# A nanobody against RlpA, one swap at a time

The starting design is a 125-residue nanobody modelled against RlpA, a probable endolytic peptidoglycan transglycosylase from a Bacteroidota bacterium. All structures and binding effects described here are inferred by computation, and none has been measured.

Target sequence: MKALLFVFCFFLAMPFEAQRADSIQVGTASFYAGKFEGRKCSSGEIFRQNKLTAAHKTLKFGTWVRVINLRNDSSVIVRINDRLPRSSRRCIDLTKRAAQRLNFLSKGVTKVRIEILKDSLP

Starting design: QVQLVESGGGVVQPGRSLRLSCAASGSVNNIIIMGWYRQAPGKQRELVASILVADGSTNYADSVKGRFTISRDNSKNTMYLQMNSLKPEDTAVYYCYALVLETDSDGVDEIYHYWGQGTQVTVSS

Here is the predicted structure of the unmutated complex.
């Protein structure tokens, strides 16, 4: 049947699109509690829930990343300015602003993929 | 707001060079990344090259590595794409792109994407 061959060819073509390939990691994201507003981040910057920033275990401060919520495919761009303990079960902690953009405030956590921004431009 | 104006497109023979320019105006101090995209007829728009404003680090599509060079003149807020050893498959409309972080008076961050109107590059034998 002609339709079946066309569908198969369409799916084969999709793997060759400029897909944002594997990022630096996949893991669990959370967001900062309100009590952190105004405290100093590990970078020396003052933490603000309205900024697009995040804590990460190892990424250099100032690194821009795209964070993709794997539950709903939404994404947000944030700058790393704080540190998570290496023992944390989370890979990234986001500001409230960033978590709102990813639509996971009510759940508190979500599964994410993290990509270096310059390698994953839209 | 940021406005982007491309120039330098044209028609050239294979193996020749072109240099594209993109002048940025408006809220240029908030630009995070600038880049060049291209779109050939019947194809999806693809990233060609990008430059991170903070440290000048660059990224290139595999198809242009070694032939194209992106650069930026911070004093003029102008980005360039030097295109050497041009091939027919480089034929496309080339778009300037900027990623901008704006912070409003309430301290709320927002990301904006700005595009130029495009400049045609045609490489024909």
């Amino acid at each position: 049947m002609k339709a079946l061959l066309f569908v198969f060819c369409f799916f084969l073509a999709m793997p060759f699109e400029a897909q944002r390939a594997d990022s630096i990691q996949v893991g669990t994201a959370s967001f900062y509690a309100g009590k952190f507003e105004g405290r100093k981040c590990s970078s020396g910057e003052i933490f603000r829930q309205n900024k697009l920033t995040a804590a990460h275990k190892t990424l250099k401060f100032g690194t821009w990343v795209r964070v993709i919520n794997l539950r709903n495919d939404s994404s947000v761009i944030v700058r790393i300015n704080d540190r998570l303990p290496r023992s944390s079960r989370r890979c990234i902690d986001l500001t409230k602003r960033a978590a709102q953009r990813l639509n996971f405030l009510s759940k508190g956590v979500t599964k994410v993929r993290i990509e270096i921004l310059k390698d994953s431009l839209p | 707001q940021v406005q982007l104006v491309e120039s330098g497109g044209g028609v050239v023979q294979p193996g020749r060079s072109l240099r594209l320019s993109c002048a940025a105006s408006g809220s240029v101090n908030n630009i995070i990344i600038m880049g060049w995209y291209r779109q050939a007829p019947g194809k999806q728009r693809e990233l060609v090259a990008s430059i991170l404003v903070a440290d000048g680090s660059t990224n290139y599509a595999d198809s242009v590595k070694g032939r194209f060079t992106i650069s930026r003149d911070n004093s003029k807020n102008t980005m360039y794409l030097q295109m050497n050893s041009l091939k027919p498959e480089d034929t496309a409309v080339y778009y300037c792109y900027a990623l901008v972080l704006e912070t409003d008076s309430d301290g709320v961050d927002e990301i904006y994407h700005y595009w130029g109107q495009g400049t045609q590059v045609t490489v024909s034998s």

Residues are numbered sequentially along each chain, without an antibody numbering scheme.

The binder's CDR3 loop lies across the target's Asn50–Leu52 loop, the strand residues Trp64 and Ile77, and a helix bearing Arg97 and Arg101. CDR1 also reaches the target's Trp64, and joins CDR2 and the framework in holding the target's tail, from Leu117 to Pro122. Each mutant is made from the running best and compared with it, beginning with the starting design.

## CDR1 and CDR2

The binder's Ile32, in CDR1, packs against the target's Trp64. Is I32T predicted to strengthen binding?

Result: No, predicted binding gets much weaker, and the swap is dropped. The mutant has no reliable pose, so its contacts are unknown. Threonine is branched like isoleucine but smaller and polar, and it probably makes a poor cover for the tryptophan ring.

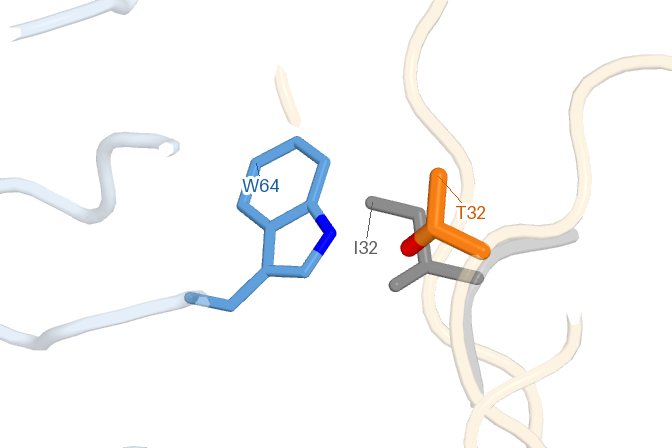
I32T beside the target's Trp64, with the old side chain in gray, the new one in orange and target residues in blue. Dashes in these pictures mark polar contacts in a single prediction; the description keeps to bonds found in a majority of the models.

The binder's Ser57, in CDR2, only grazes the target's Lys118. If we make S57D, do we lose predicted affinity?

Result: No, predicted affinity is kept, though with no clear gain the running best stands. Asp57 packs against Lys118 and forms a salt bridge with it. An exposed charge pair often earns little, because both partners give up favorable contact with water, and that may be the case here.

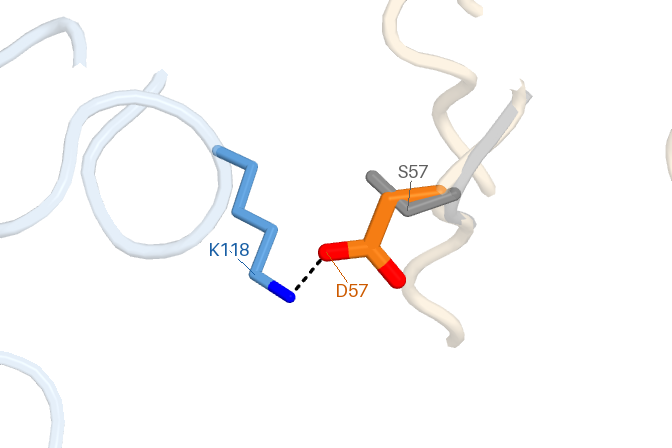
S57D with the target's Lys118.

## CDR3 at the strands and the neighboring loop

The binder's Leu101 rests on the target's Trp64. I need a binder at least as good as the running best. Is L101M expected to clear that bar?

Result: Yes, it roughly matches the running best in the prediction, but does not replace it. Met101 keeps Trp64 and also reaches the target's Leu52, while the binder's Ile111 loses its own contact with Leu52. The flexible methionine seems to redistribute the hydrophobic packing without improving it.

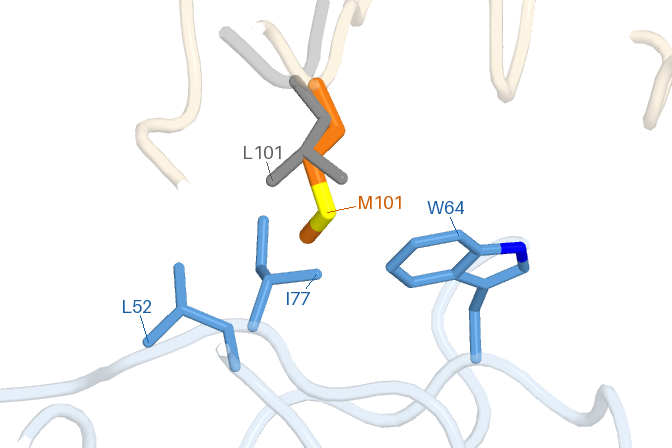
L101M with the target's Leu52, Trp64 and Ile77.

The binder therefore still has Leu101 against the target's Trp64. Does L101F strengthen modelled binding?

Result: No, modelled binding is far weaker, and leucine stays. No dependable pose emerges. Leucine and methionine both fit here, so the likely trouble is shape: phenylalanine is hydrophobic too, but its broad, rigid ring cannot bend into the same space.

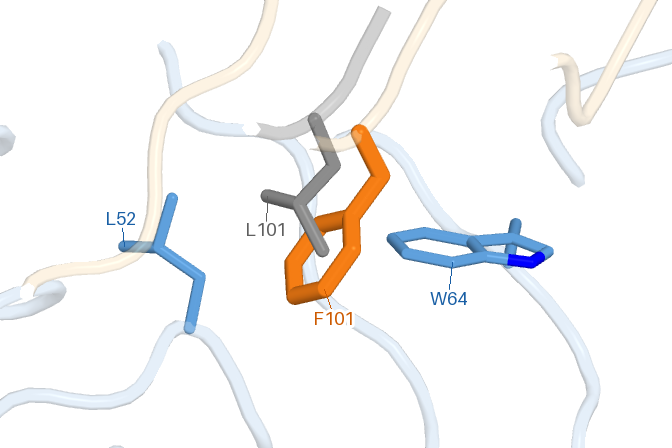
L101F with the target's Leu52 and Trp64.

The binder's Ile111 sits against the target's Leu52 and Ile77. If we make I111F, does computed affinity fall?

Result: Yes, computed affinity falls sharply, and the swap is discarded. The mutant cannot be placed on the target with confidence. A compact aliphatic side chain suits these aliphatic partners, and an aromatic ring may be too bulky to settle between them.

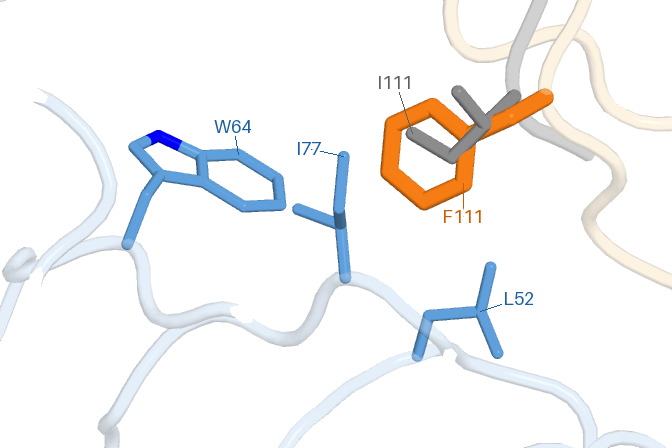
I111F with the target's Leu52, Trp64 and Ile77.

The binder's Thr103 makes only glancing contact with the target's Lys51. Is T103P predicted to be at least as good as the running best?

Result: No, it is predicted to fall far short, so threonine stays. There is no trustworthy pose, and so light a contact does not explain the loss. Threonine may help shape CDR3, whereas proline removes its hydroxyl and backbone NH and restricts how the chain can turn.

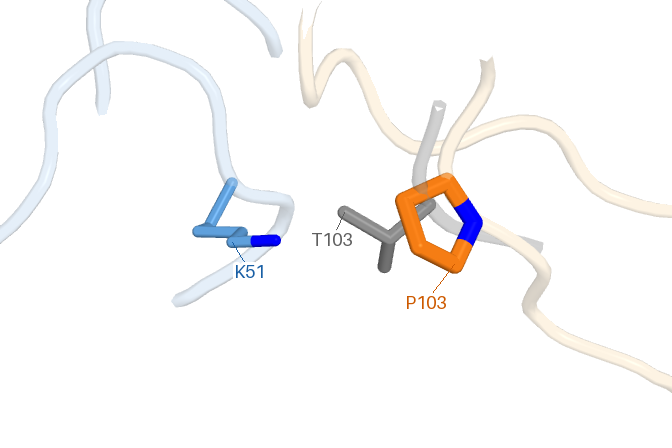
T103P with the target's Lys51.

## CDR3 around the arginine helix

The binder's Glu110 forms salt bridges with the target's Arg97 and Arg101. Is E110D expected to strengthen binding?

Result: Yes, it strengthens predicted binding, and this mutant becomes the running best. Asp110 pairs with the same arginines, so the contacts alone do not explain the gain. Aspartate is one methylene shorter, and it may hold the charge in place with less flexibility to give up on binding.

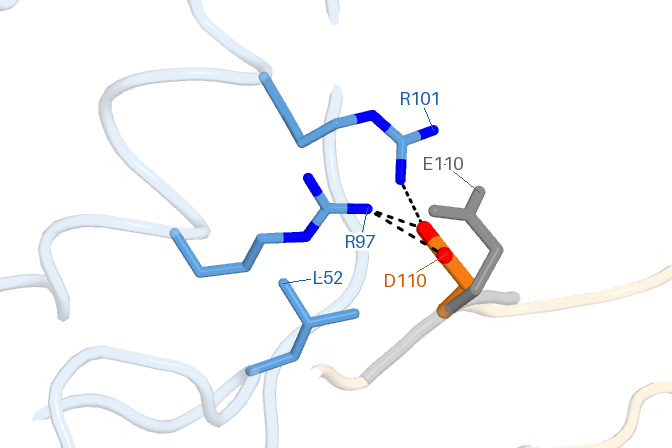
E110D with the target's Leu52, Arg97 and Arg101.

The binder's Asp106 just brushes the target's Asn50. If we add D106T to the running best, which now carries E110D, do we lose predicted affinity?

Result: Yes, predicted affinity falls, and aspartate is retained. Thr106 brushes Asn50 just as lightly, which leaves the cause unclear. Aspartate often stabilizes turns, so a neutral, branched replacement may suit the loop's shape less well.

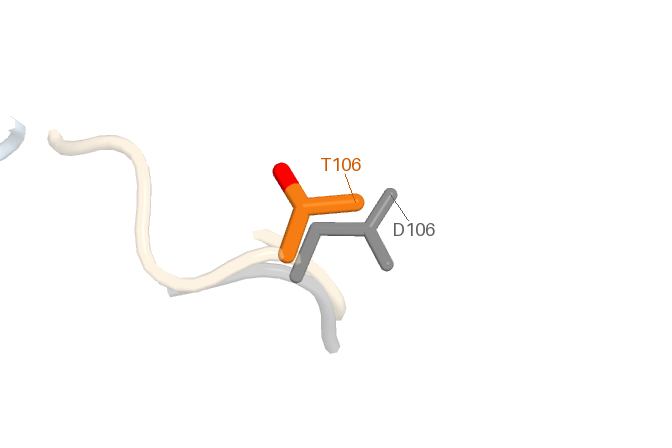
D106T, with the old binder laid onto the new pose and no target residue close enough to be drawn.

The binder's Ile111 packs on the target's Leu52 and Ile77. I need to match the running best or beat it. Does I111E clear that bar in the prediction?

Result: No, it is predicted to fall short and is set aside. Glu111 still packs on Ile77 and hydrogen bonds to its backbone, but loses Leu52. Elsewhere, the binder's Leu101 picks up the target's Leu52, and the binder's Tyr97 meets the target's Pro122. These additions probably cannot repay the cost of putting a charge in a hydrophobic patch. Taken with I111F, this suggests that the position needs both nonpolar character and modest size.

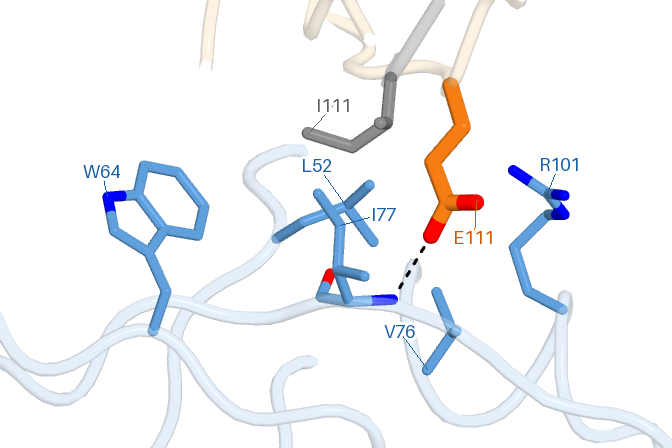
I111E with the target's Leu52, Trp64, Val76, Ile77 and Arg101.

## CDR2 beside the target's tail

The binder's Ser50 lightly touches the target's Lys118 and Leu121. Does S50N strengthen computed binding?

Result: No, computed binding stays about the same, and the running best is unchanged. The binder's new asparagine skims only Leu121. Neither small polar side chain engages the tail closely, which probably explains why the choice matters little.

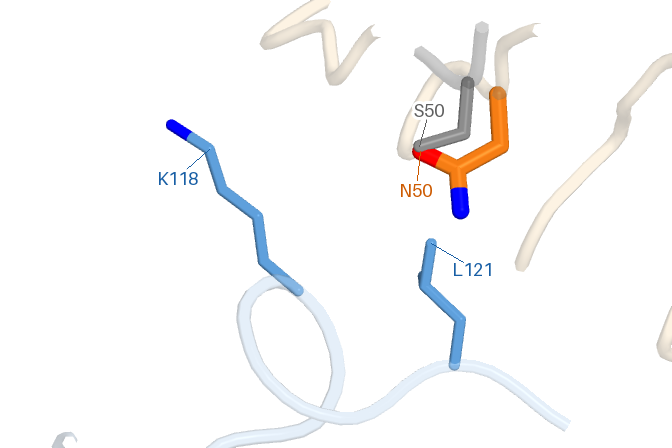
S50N with the target's Lys118 and Leu121.

## CDR3 along the target's Asn50–Leu52 loop

The binder's Thr103 lies at the fringe of the target's Lys51. If we make T103Y, is affinity expected to drop?

Result: Yes, predicted affinity drops steeply, and the swap is not kept. No convincing pose is found. Tyrosine retains a hydroxyl and a backbone NH, yet fares poorly, as proline does. Together they suggest that threonine's particular size and hydrogen bonding support the CDR3 conformation, though the target contacts cannot confirm this.

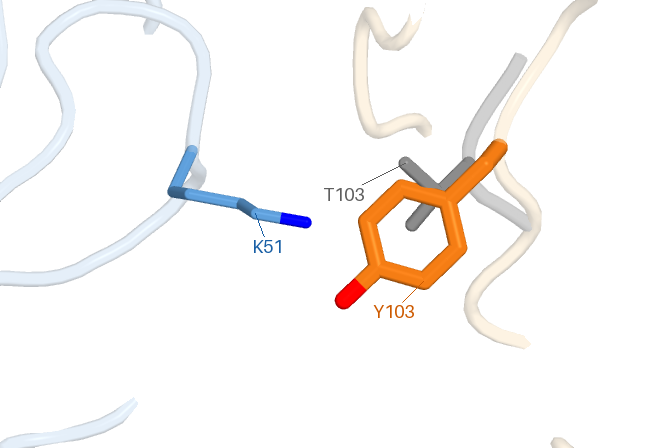
T103Y laid onto the earlier design's pose, with the target's Lys51.

The binder's Asp109 packs on the target's Lys51 and Leu52, forms a salt bridge with Lys51 and hydrogen bonds to the Leu52 backbone. Its own backbone bonds to the target's Asn50 backbone and to Arg97. Is D109E predicted to do at least as well as the running best?

Result: Yes, and it surpasses it by a wide predicted margin, making E110D/D109E the running best. Glu109 keeps the packing and hydrogen bonds but gives up the Lys51 salt bridge. Meanwhile, the backbone of the binder's Asp106 gains a hydrogen bond to the target's Asn50, and the binder's Ile111 reaches the target's Trp64. The longer side chain may let CDR3 settle more snugly while still reaching the Leu52 backbone, a fit apparently worth more than the charge pair.

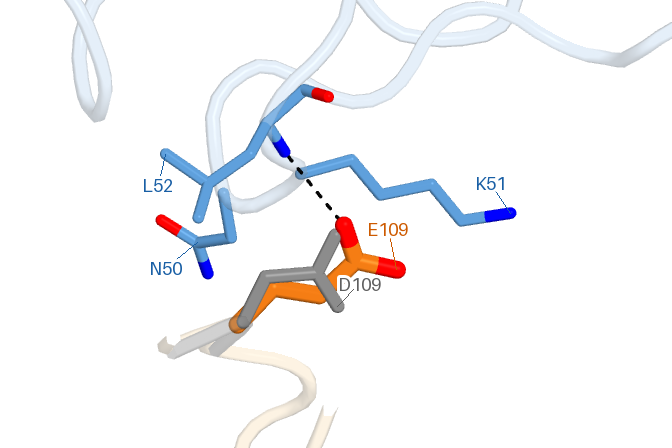
D109E with the target's Asn50, Lys51 and Leu52.

The binder's Gly107 has only marginal contact with the target's Asn50. Is G107F predicted to strengthen binding?

Result: No, predicted binding becomes much weaker, and glycine stays. Phe107 hardly touches Asn50 either, while the binder's Ile111 loses the target's Trp64. Glycine can adopt backbone angles that other residues find costly, so replacing it may distort the loop and disturb packing farther along.

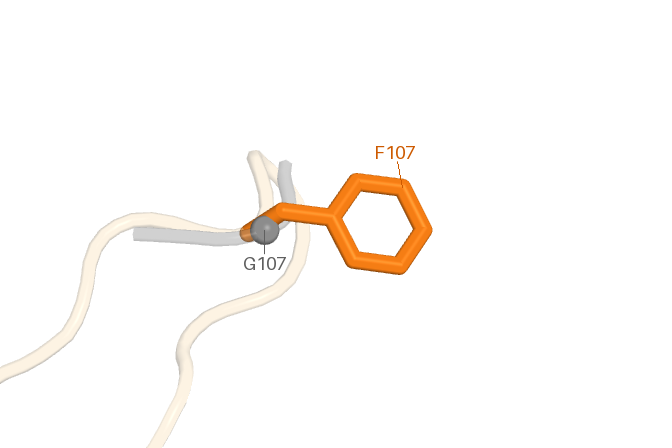
G107F, with no target residue close enough to be drawn.

The binder's Gly107 remains at the edge of the target's Asn50. If we make G107H, do we lose modelled affinity?

Result: Yes, modelled affinity falls a long way, and the swap is rejected. His107 makes the same faint contact, and the backbone of the binder's Asp106 loses its hydrogen bond to Asn50. A polar ring does not solve the problem seen with a nonpolar one, which again points toward loop geometry.

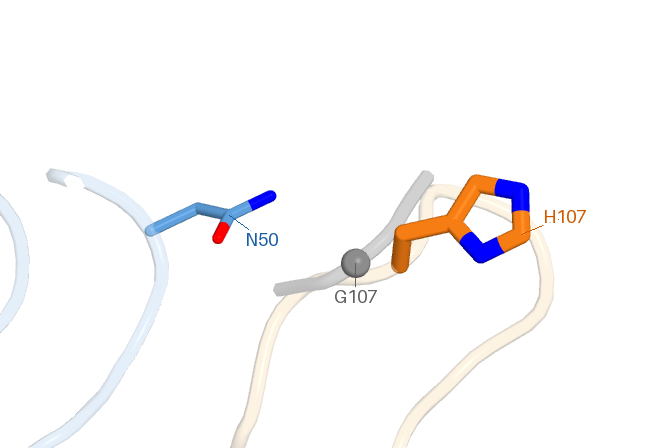
G107H with the target's Asn50.

G107I puts a branched aliphatic side chain on the binder's Gly107, which skims the target's Asn50. Is this mutant expected to match the running best?

Result: No, it falls far short in the prediction and is not carried forward. Its pose is too uncertain to read. Aromatic, polar and aliphatic replacements all do badly, suggesting that the loop needs glycine's flexibility or its lack of bulk.

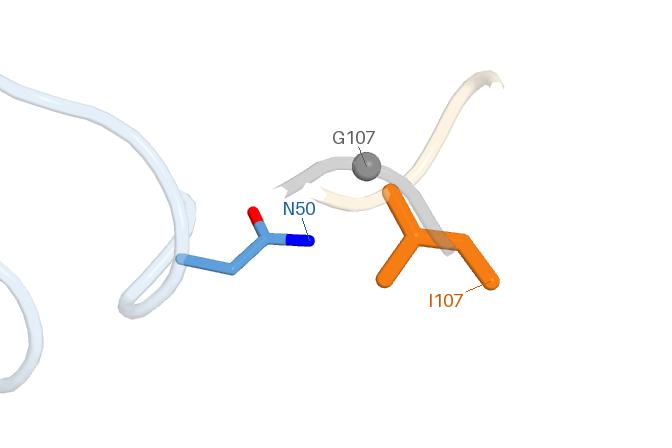
G107I with the target's Asn50.

## What the target wants

The best design overall is D109E/E110D. It is predicted to bind far better than the starting design, and its modelled interface is a confident one.

Final design: QVQLVESGGGVVQPGRSLRLSCAASGSVNNIIIMGWYRQAPGKQRELVASILVADGSTNYADSVKGRFTISRDNSKNTMYLQMNSLKPEDTAVYYCYALVLETDSDGVEDIYHYWGQGTQVTVSS

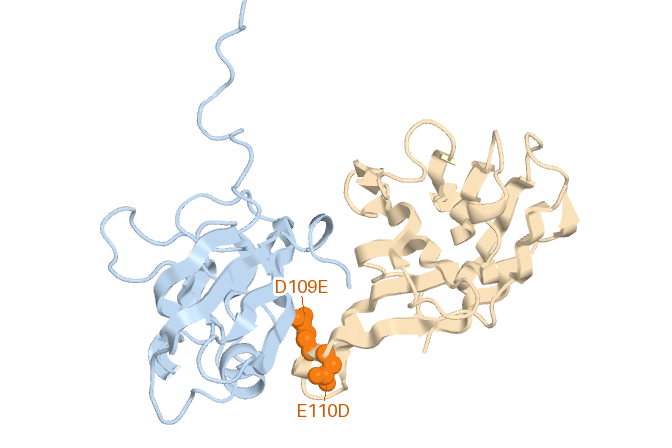
The final complex, with the target in pale blue, the binder in pale orange and the side chains that differ from the start as orange spheres.

The predictions favor nonaromatic, hydrophobic side chains over the target's Leu52, Trp64 and Ile77. The binder supplies Ile32, Leu99, Leu101 and Ile111, with methionine an acceptable alternative at 101. Avoid threonine at 32, phenylalanine at 101 or 111, and glutamate at 111.

They also favor acids of the right length in CDR3. The binder's Glu109 reaches the backbone of the target's Leu52, and its Asp110 pairs with the target's Arg97 and Arg101. Keep the binder's Thr103, Asp106 and Gly107, which probably shape this loop, and avoid bulky replacements at 103 and 107. The binder's Val108, never varied, packs on the target's Asn50 and Arg97.

At the target's tail, the modelled hold comes from binder residues that were also left unchanged. Ile33, Leu47 and Leu99 provide hydrophobic cover for Leu117 and Leu121, while Tyr37 and Asn59 hydrogen bond to the backbone of Pro122 and Lys118, respectively. The polar swaps tried at binder positions 50 and 57 make little predicted difference, even with an added salt bridge. Above all, the predictions favor a well-shaped CDR3 with closely fitted side chains.